# An antibody against a Xanthomonas Imm1 family immunity protein

A histidine sits in a helix of this Xanthomonas Imm1 family immunity protein, beside an arginine and close to an acidic loop. Its ring can both stack and hydrogen-bond, which makes it a distinctive landmark for an antibody Fv. Every structure and ranking here is a computer prediction, with no experiment behind it.

Target: MQGNMIKAIEEVRQGAFAKSFDFDVESLDQCLDAVRRMNGGDRTLISFSVDGLSIMVGGGDGQYVVTMESDELIVNVVNSSASGDEFVEITVGGQACEYPDIYVVGLDQVEAALRHRIFNEEGQDVEYEVIPK

Starting antibody: VH: DVQLQESGPSLVKPSQTLSLTCSVTGDSKSRVYQSWIRKFPGNRLEYMGYVRGSKRPYYNPSLKSRISITRDTSKNQYYLDLNSVTTEDTATYYCANINSGYWGQGTLVTVSA VL: DIVLTQSPATLSVTPGNSVSLSCRASQSIGDFLHWYQQKSHESPRLLIKYGFLLESGIPSRFSGSGSGTDFTLSINSVETEDFGMYFCQQSYHELYTFGGGTKLEIK

Modelled complex:
Amino acid sequence: MQGNMIKAIEEVRQGAFAKSFDFDVESLDQCLDAVRRMNGGDRTLISFSVDGLSIMVGGGDGQYVVTMESDELIVNVVNSSASGDEFVEITVGGQACEYPDIYVVGLDQVEAALRHRIFNEEGQDVEYEVIPK
Amino acid sequence: DVQLQESGPSLVKPSQTLSLTCSVTGDSKSRVYQSWIRKFPGNRLEYMGYVRGSKRPYYNPSLKSRISITRDTSKNQYYLDLNSVTTEDTATYYCANINSGYWGQGTLVTVSA
Amino acid sequence: DIVLTQSPATLSVTPGNSVSLSCRASQSIGDFLHWYQQKSHESPRLLIKYGFLLESGIPSRFSGSGSGTDFTLSINSVETEDFGMYFCQQSYHELYTFGGGTKLEIK
């Protein structure tokens, strides 16, 4: 169980302009409160940083992409229920992009990944793609 | 739950192509990392490669010149072709969604003259 | 290739006793290490993902620990159904590799 301070950066867009809000979070519930504010529209990007790990959550409103980065690795959360044949349009940081459906996850999978990777706690149904740098 | 079943010949002659089919059934038809793994006599396991949706397949470099993994989504099947086999390719072959922990029952393939 | 070295090769134990099985990686692999059980004439069964995450349906007497290069699978109070082969597997590199296995047998 780590009690490290987690720095969060939340982006809110107003038309073509974006504002970033930096704040500290101390618990999984606080991380999830921030993720729940994401709406796929003007709130589509939040990052968490702790101990050399950077976690980016994009999208919102039930569809998310989650990428984690450290000095050695890029780690993507994988949707094990996806067909692998489709693309899903997800807005991240105000930019709509097509993502392979294997990277598009729900809130429960975001929670499981944060629980596992930030808090070193059991999270059910996690699956990752690991890309060494 | 997902169920996987290997099918194909149990005996293949040297220099021929070993061809196997994995049939996928069940409540969820996961297609992430549709993999082939083999177990040699003596319990050594070797990951052979995978196919994942429309993306390029990944192959074990030691097999790259001889292996092909393909799929047919309309039949919920994926396939292994291993060319130019030798007796060293004798093994039990498994299909698996390895990251999800679903494995077929395995099929023994013997390569013999 | 990332080599996983399992030890011991064979571990004899009386049911009710506890055991630890070792897996050592040839390079750091973070926590991207998984444990499988394979009994005679059965398919591999996933026990532990990512070093310590117990799979659904696996008894709580199984646990995993370690990170980097040294990993341990522990079985508290071994039961008769636990005898068989145990393999570690890494997913750090796209070429997944397996350890050579540890045979757990009745003493």

Numbering runs sequentially along each chain, not by an antibody convention. Antibody residues are marked heavy or light.

At the start, light Y50, F52 and L53 gather around that histidine, target H116, and light D31 pairs with target R117. Heavy R52 and R71 form salt bridges with target E129 and D85. Each round mutates the reference, the best design so far, and is compared with it.

## Round 1: light S91Q and light Y92V

Light S91Q with light Y92V ranks about level, so the start remains the reference. The longer light Q91 hydrogen-bonds to the backbone of target Y128, while light Y50 loses its own bond there, suggesting an even trade. Light V92 keeps the tyrosine's contact with target P132 but gives up L73.

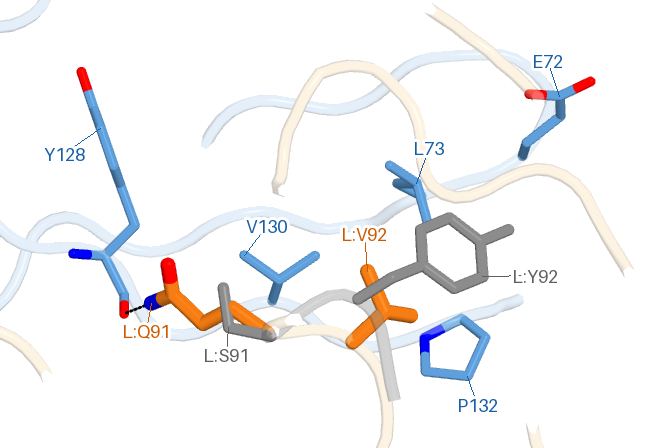
Light Y92V and S91Q near target L73, Y128, V130 and P132, with old side chains gray, new ones orange and target residues blue. The close-ups each come from a single predicted structure, whose polar contacts are dashed; a bond that most other predictions lack is treated as absent in the text.

## Round 2: heavy V32A and light G30E

The pair heavy V32A and light G30E ranks higher and becomes the reference. In CDR-H1, alanine trades the valine's contact with target I102 for a backbone hydrogen bond to A82. In CDR-L1, glutamate replaces a glycine that had no steady partner, lying against target L73 and forming a salt bridge with R117. Heavy Y33 also gains a bond to target E129. Either mutation could be responsible.

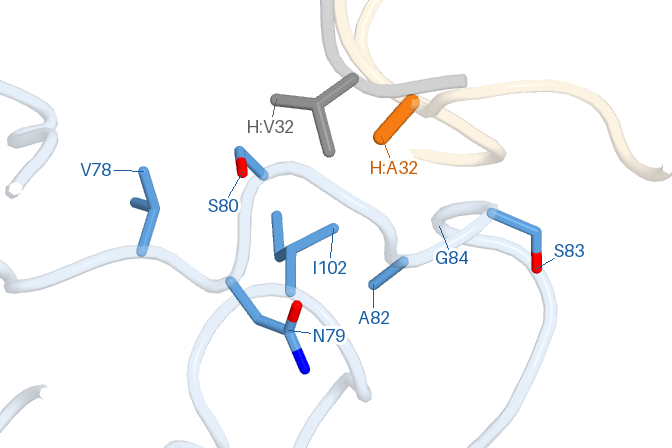
Heavy V32A near target A82, S83 and I102.

## Round 3: heavy S30N and heavy G53H

With heavy S30N and heavy G53H, the design ranks lower. Both positions previously only skimmed the target. Now heavy N30 meets target S80, and heavy H53 meets G84, P100 and I102. However, the backbone bonds from heavy A32 and S54 to target A82 and G84 disappear. Added bulk may hold the main chains apart.

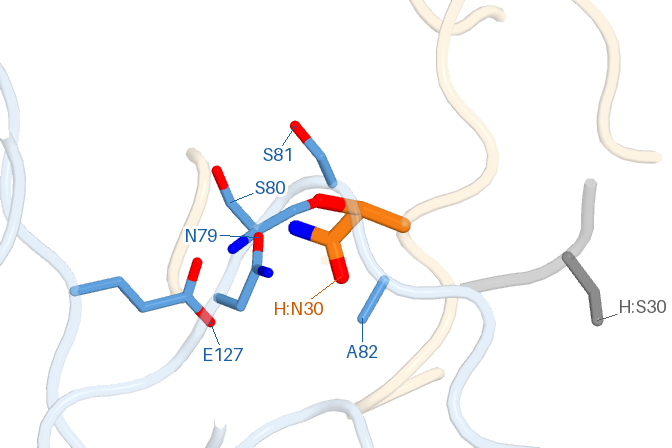
Heavy S30N near target S80, S81 and A82, with the old binder laid onto the new pose.

## Round 4: light F32Y and light L53Y

Light F32Y and light L53Y together rank far lower. Light Y32 keeps the phenylalanine's partners, target L73 and V130, but brings a hydroxyl to that greasy patch. Light Y53 adds target E121 and a bond to the H116 backbone. Meanwhile light K49 loses its salt bridge to target D125, and light L54 its bond to E122. Crowding is plausible, though the contacts hardly explain so large a drop.

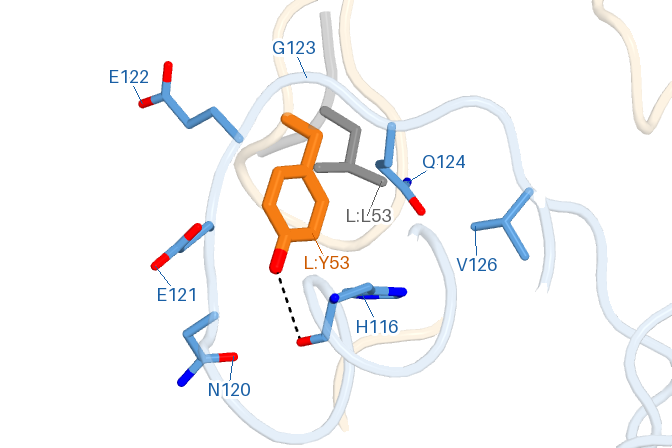
Light L53Y near target H116, E121 and E122.

## Round 5: heavy S30Y and light Y92R

Combining heavy S30Y with light Y92R ranks lower. Light R92 keeps contact with target L73 and gains a salt bridge to E72, while heavy Y30 only grazes target S80. The same backbone bonds vanish as in round 3, again suggesting that a larger residue at heavy 30 disturbs the fit.

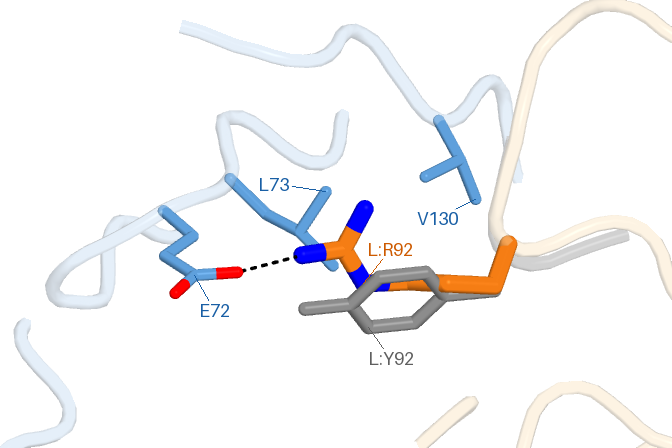
Light Y92R near target E72 and L73.

## Round 6: heavy K55R and light L54K

Heavy K55R plus light L54K ranks higher and is carried forward. Heavy R55 brushes target P100 and I102, where lysine brushed Y103. Light K54 keeps the same backbone bond to target E122, and light Y50 gains contact with E127. A positive charge near the acidic loop may help, but the contacts show no clear cause.

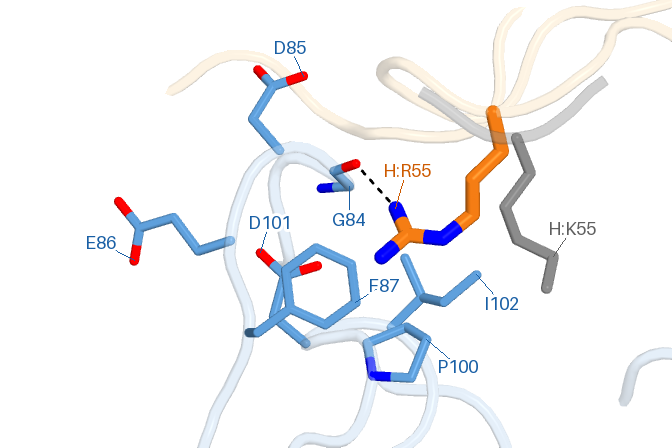
Heavy K55R near target P100 and I102.

## Round 7: heavy A32W and heavy R55W

Two tryptophans, heavy A32W and heavy R55W, leave the design ranking lower. Heavy W32 reaches target V78, I102 and E129, and heavy W55 rests against P100. The cost is the alanine's backbone bond to target A82 and the heavy S54 bond to G84. The extra surface apparently does not compensate.

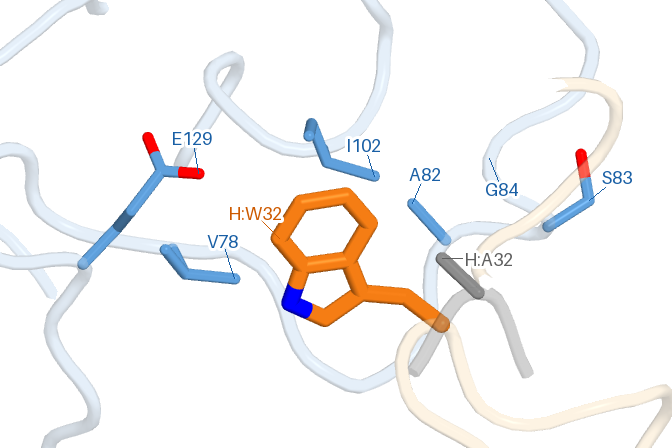
Heavy A32W near target V78, A82, I102 and E129.

## Round 8: heavy S30G and light Y92V

Heavy S30G with light Y92V ranks higher, giving a new reference. Heavy G30 turns a glancing contact into a backbone bond with target S80, as heavy R31 loses its bond there. Light V92 leaves target E72 and L73 for P132. Heavy N99 gains a bond to target E127, and light E30 one to S70. The valine also appeared in the level round 1, but with different company, so neither mutation can claim the gain.

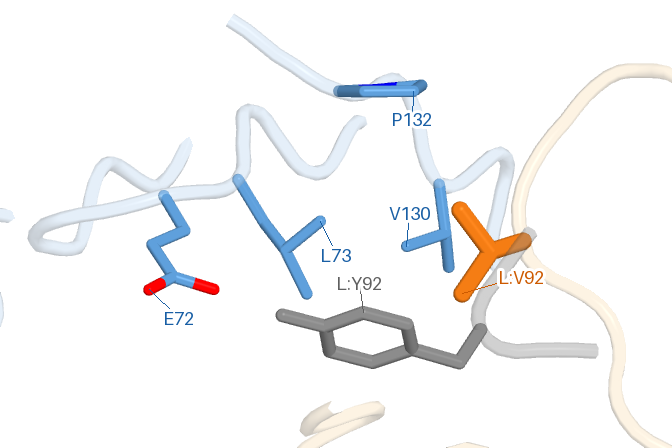
Light Y92V near target E72, L73 and P132.

## Round 9: light E30Y and light H93Y

The design carrying light E30Y and light H93Y ranks lower. Light Y30 touches target E72 and L73, but the glutamate's bond to S70 and salt bridge to R117 are gone. Light Y93 moves to target P132, abandoning the histidine's backbone bond to V130 and contact with I131. Ring contacts seem a poor substitute for these polar links.

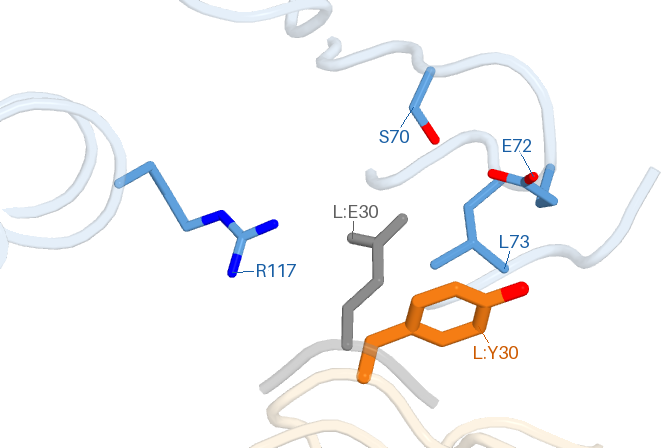
Light E30Y near target S70, E72, L73 and R117.

## Round 10: heavy R31L and light Y50L

Heavy R31L together with light Y50L ranks lower. Heavy 31 is peripheral before and after. Light L50 retains target H116 and Y128 but loses V126 and E127, and its side chain cannot hydrogen-bond to the Y128 backbone. Heavy N99 also releases target E127. The missing tyrosine is the likelier cause.

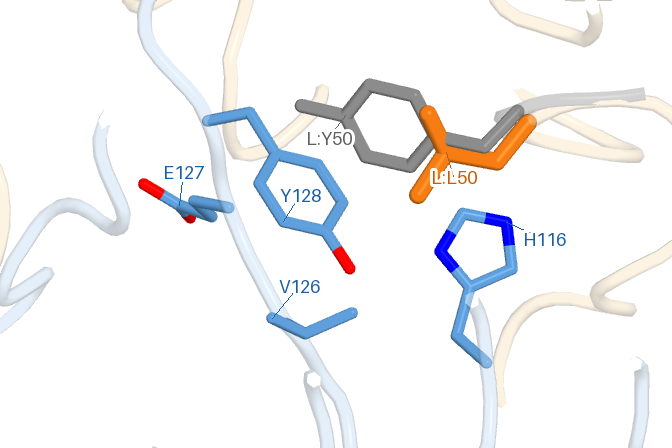
Light Y50L near target H116, V126, E127 and Y128.

## Round 11: heavy S100N and light F52L

Heavy S100N and light F52L rank about even with the reference, which stands. Heavy 100, in CDR-H3, stays loosely in touch with target E127. Light L52 keeps target N120 but drops H116 and E121, so the ring's extra reach appears dispensable in this combination.

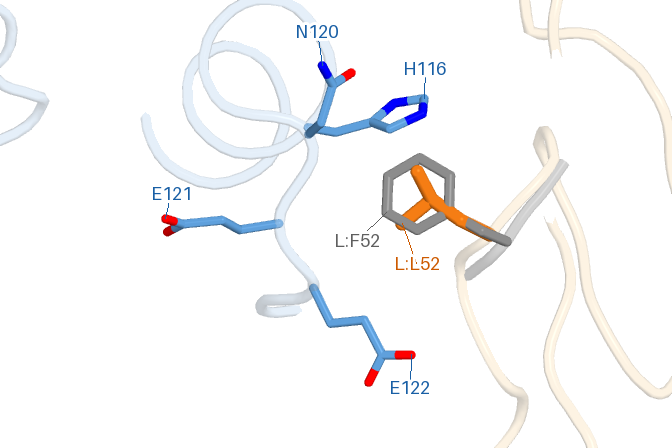
Light F52L near target H116, N120 and E121.

## Round 12: heavy R55W and light K49I

Pairing heavy R55W with light K49I ranks lower. The tryptophan meets target P100 just as arginine did. Isoleucine at light 49, a framework position, loses both the salt bridge to target D125 and the bond to the V126 backbone. That lost charge probably matters, although heavy W55 also featured in the lower-ranking round 7.

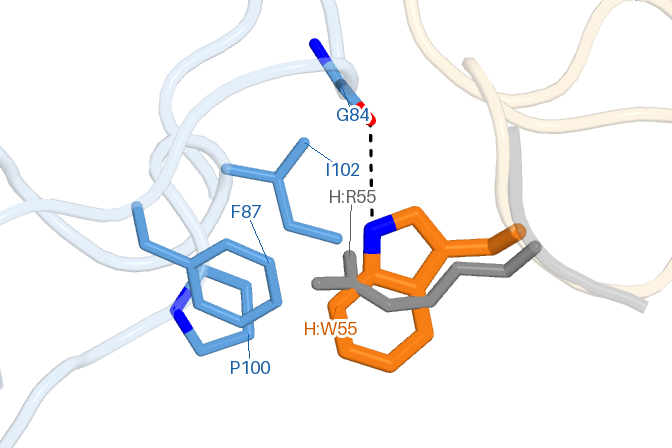
Heavy R55W near target P100 and I102.

## Round 13: heavy Y33R and light V92Y

With heavy Y33R and light V92Y, the ranking is lower. Heavy Y33 was bonded to target E129, yet arginine finds no steady partner despite its complementary charge. Light Y92 returns from target P132 to E72 and L73, while light E30 and H93 lose their bonds to target S70 and V130. Both mutations may contribute.

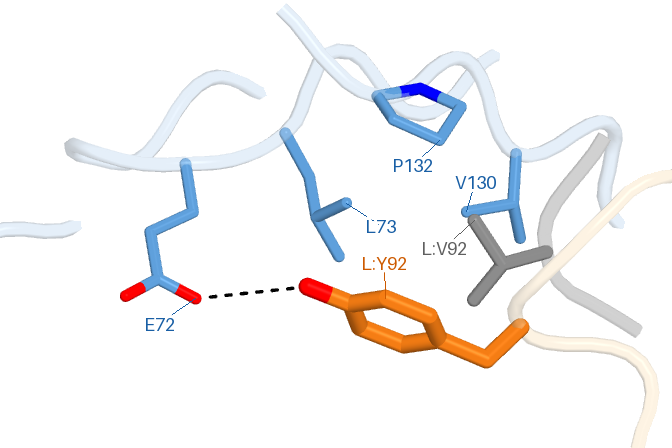
Light V92Y near target E72, L73 and P132.

## Round 14: heavy G53S and light L53Q

Heavy G53S plus light L53Q ranks much the same, and neither is kept. Heavy S53 settles against target G84, but heavy S54 loses its bond there and heavy R71 its salt bridge to target D85. Light Q53 keeps target E122 and leaves H116, which light D31 now touches. Gains and losses appear to balance.

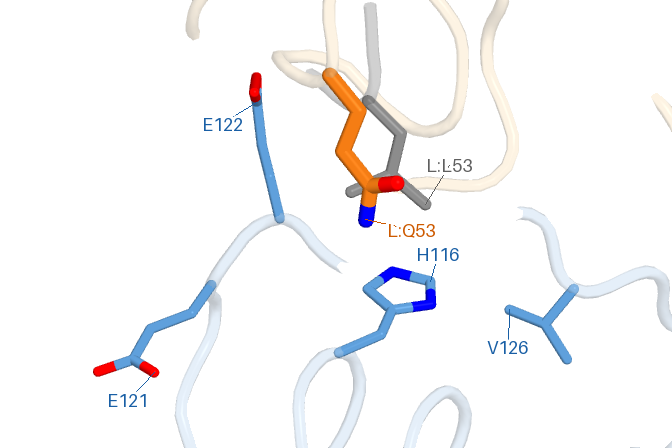
Light L53Q near target H116 and E122.

## Round 15: heavy G53S and light L53D

Heavy G53S, this time with light L53D, ranks lower. Heavy S53 bonds to the backbone of target S83. Light D53 bonds to the backbones of target G123 and Q124, but puts a negative charge beside E122, and light K49 loses its salt bridge to target D125. Only light 53 differs from round 14, which points to the aspartate, probably through repulsion.

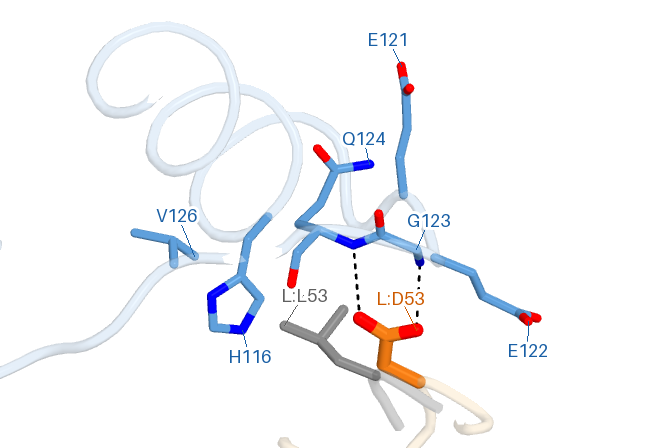
Light L53D near target E122, G123 and Q124.

## The final design

The best design comes from round 8. It carries heavy S30G, V32A and K55R with light G30E, L54K and Y92V. It ranks far higher than the start, and its interface is predicted with confidence.

Final antibody: VH: DVQLQESGPSLVKPSQTLSLTCSVTGDSKGRAYQSWIRKFPGNRLEYMGYVRGSRRPYYNPSLKSRISITRDTSKNQYYLDLNSVTTEDTATYYCANINSGYWGQGTLVTVSA VL: DIVLTQSPATLSVTPGNSVSLSCRASQSIEDFLHWYQQKSHESPRLLIKYGFLKESGIPSRFSGSGSGTDFTLSINSVETEDFGMYFCQQSVHELYTFGGGTKLEIK

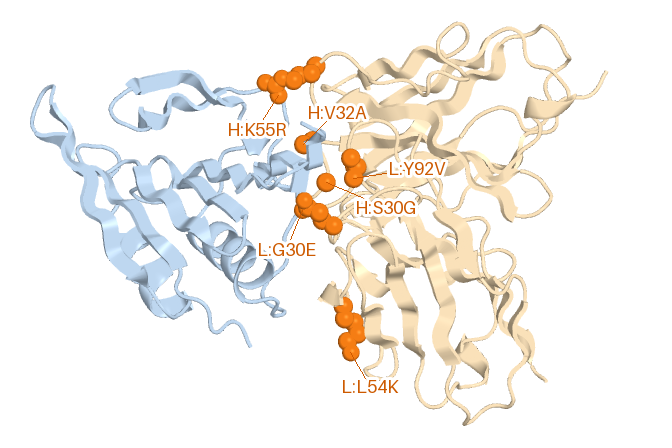
The final complex, with the target pale blue, the antibody pale orange and side chains that differ from the start as orange spheres.

## What this target wants

Because mutations come in pairs, most single-position preferences are inferences. The predictions favor small residues at heavy 30, 32 and 53, letting the heavy backbone approach the target's S80 to D85 loop. Heavy Y33 and R52 supply polar partners for target E129, heavy N99 for E127, and heavy R71 for D85.

On the light chain, they favor acids at 30 and 31 facing target R117, and lysine at 49 facing D125. Light Y50 offers both a ring and a hydrogen bond around target H116 and Y128. Light F32 covers the hydrophobic target L73 and V130, while light V92 and H93 follow the strand from V130 to P132. Light 52 appears to tolerate leucine, and light 53 leucine or glutamine.

The predictions argue against bulk beside the target's S80 to D85 loop, the tyrosine pair at light 32 and 53, a negative charge next to target E122, and trading established polar bonds for more hydrophobic contact.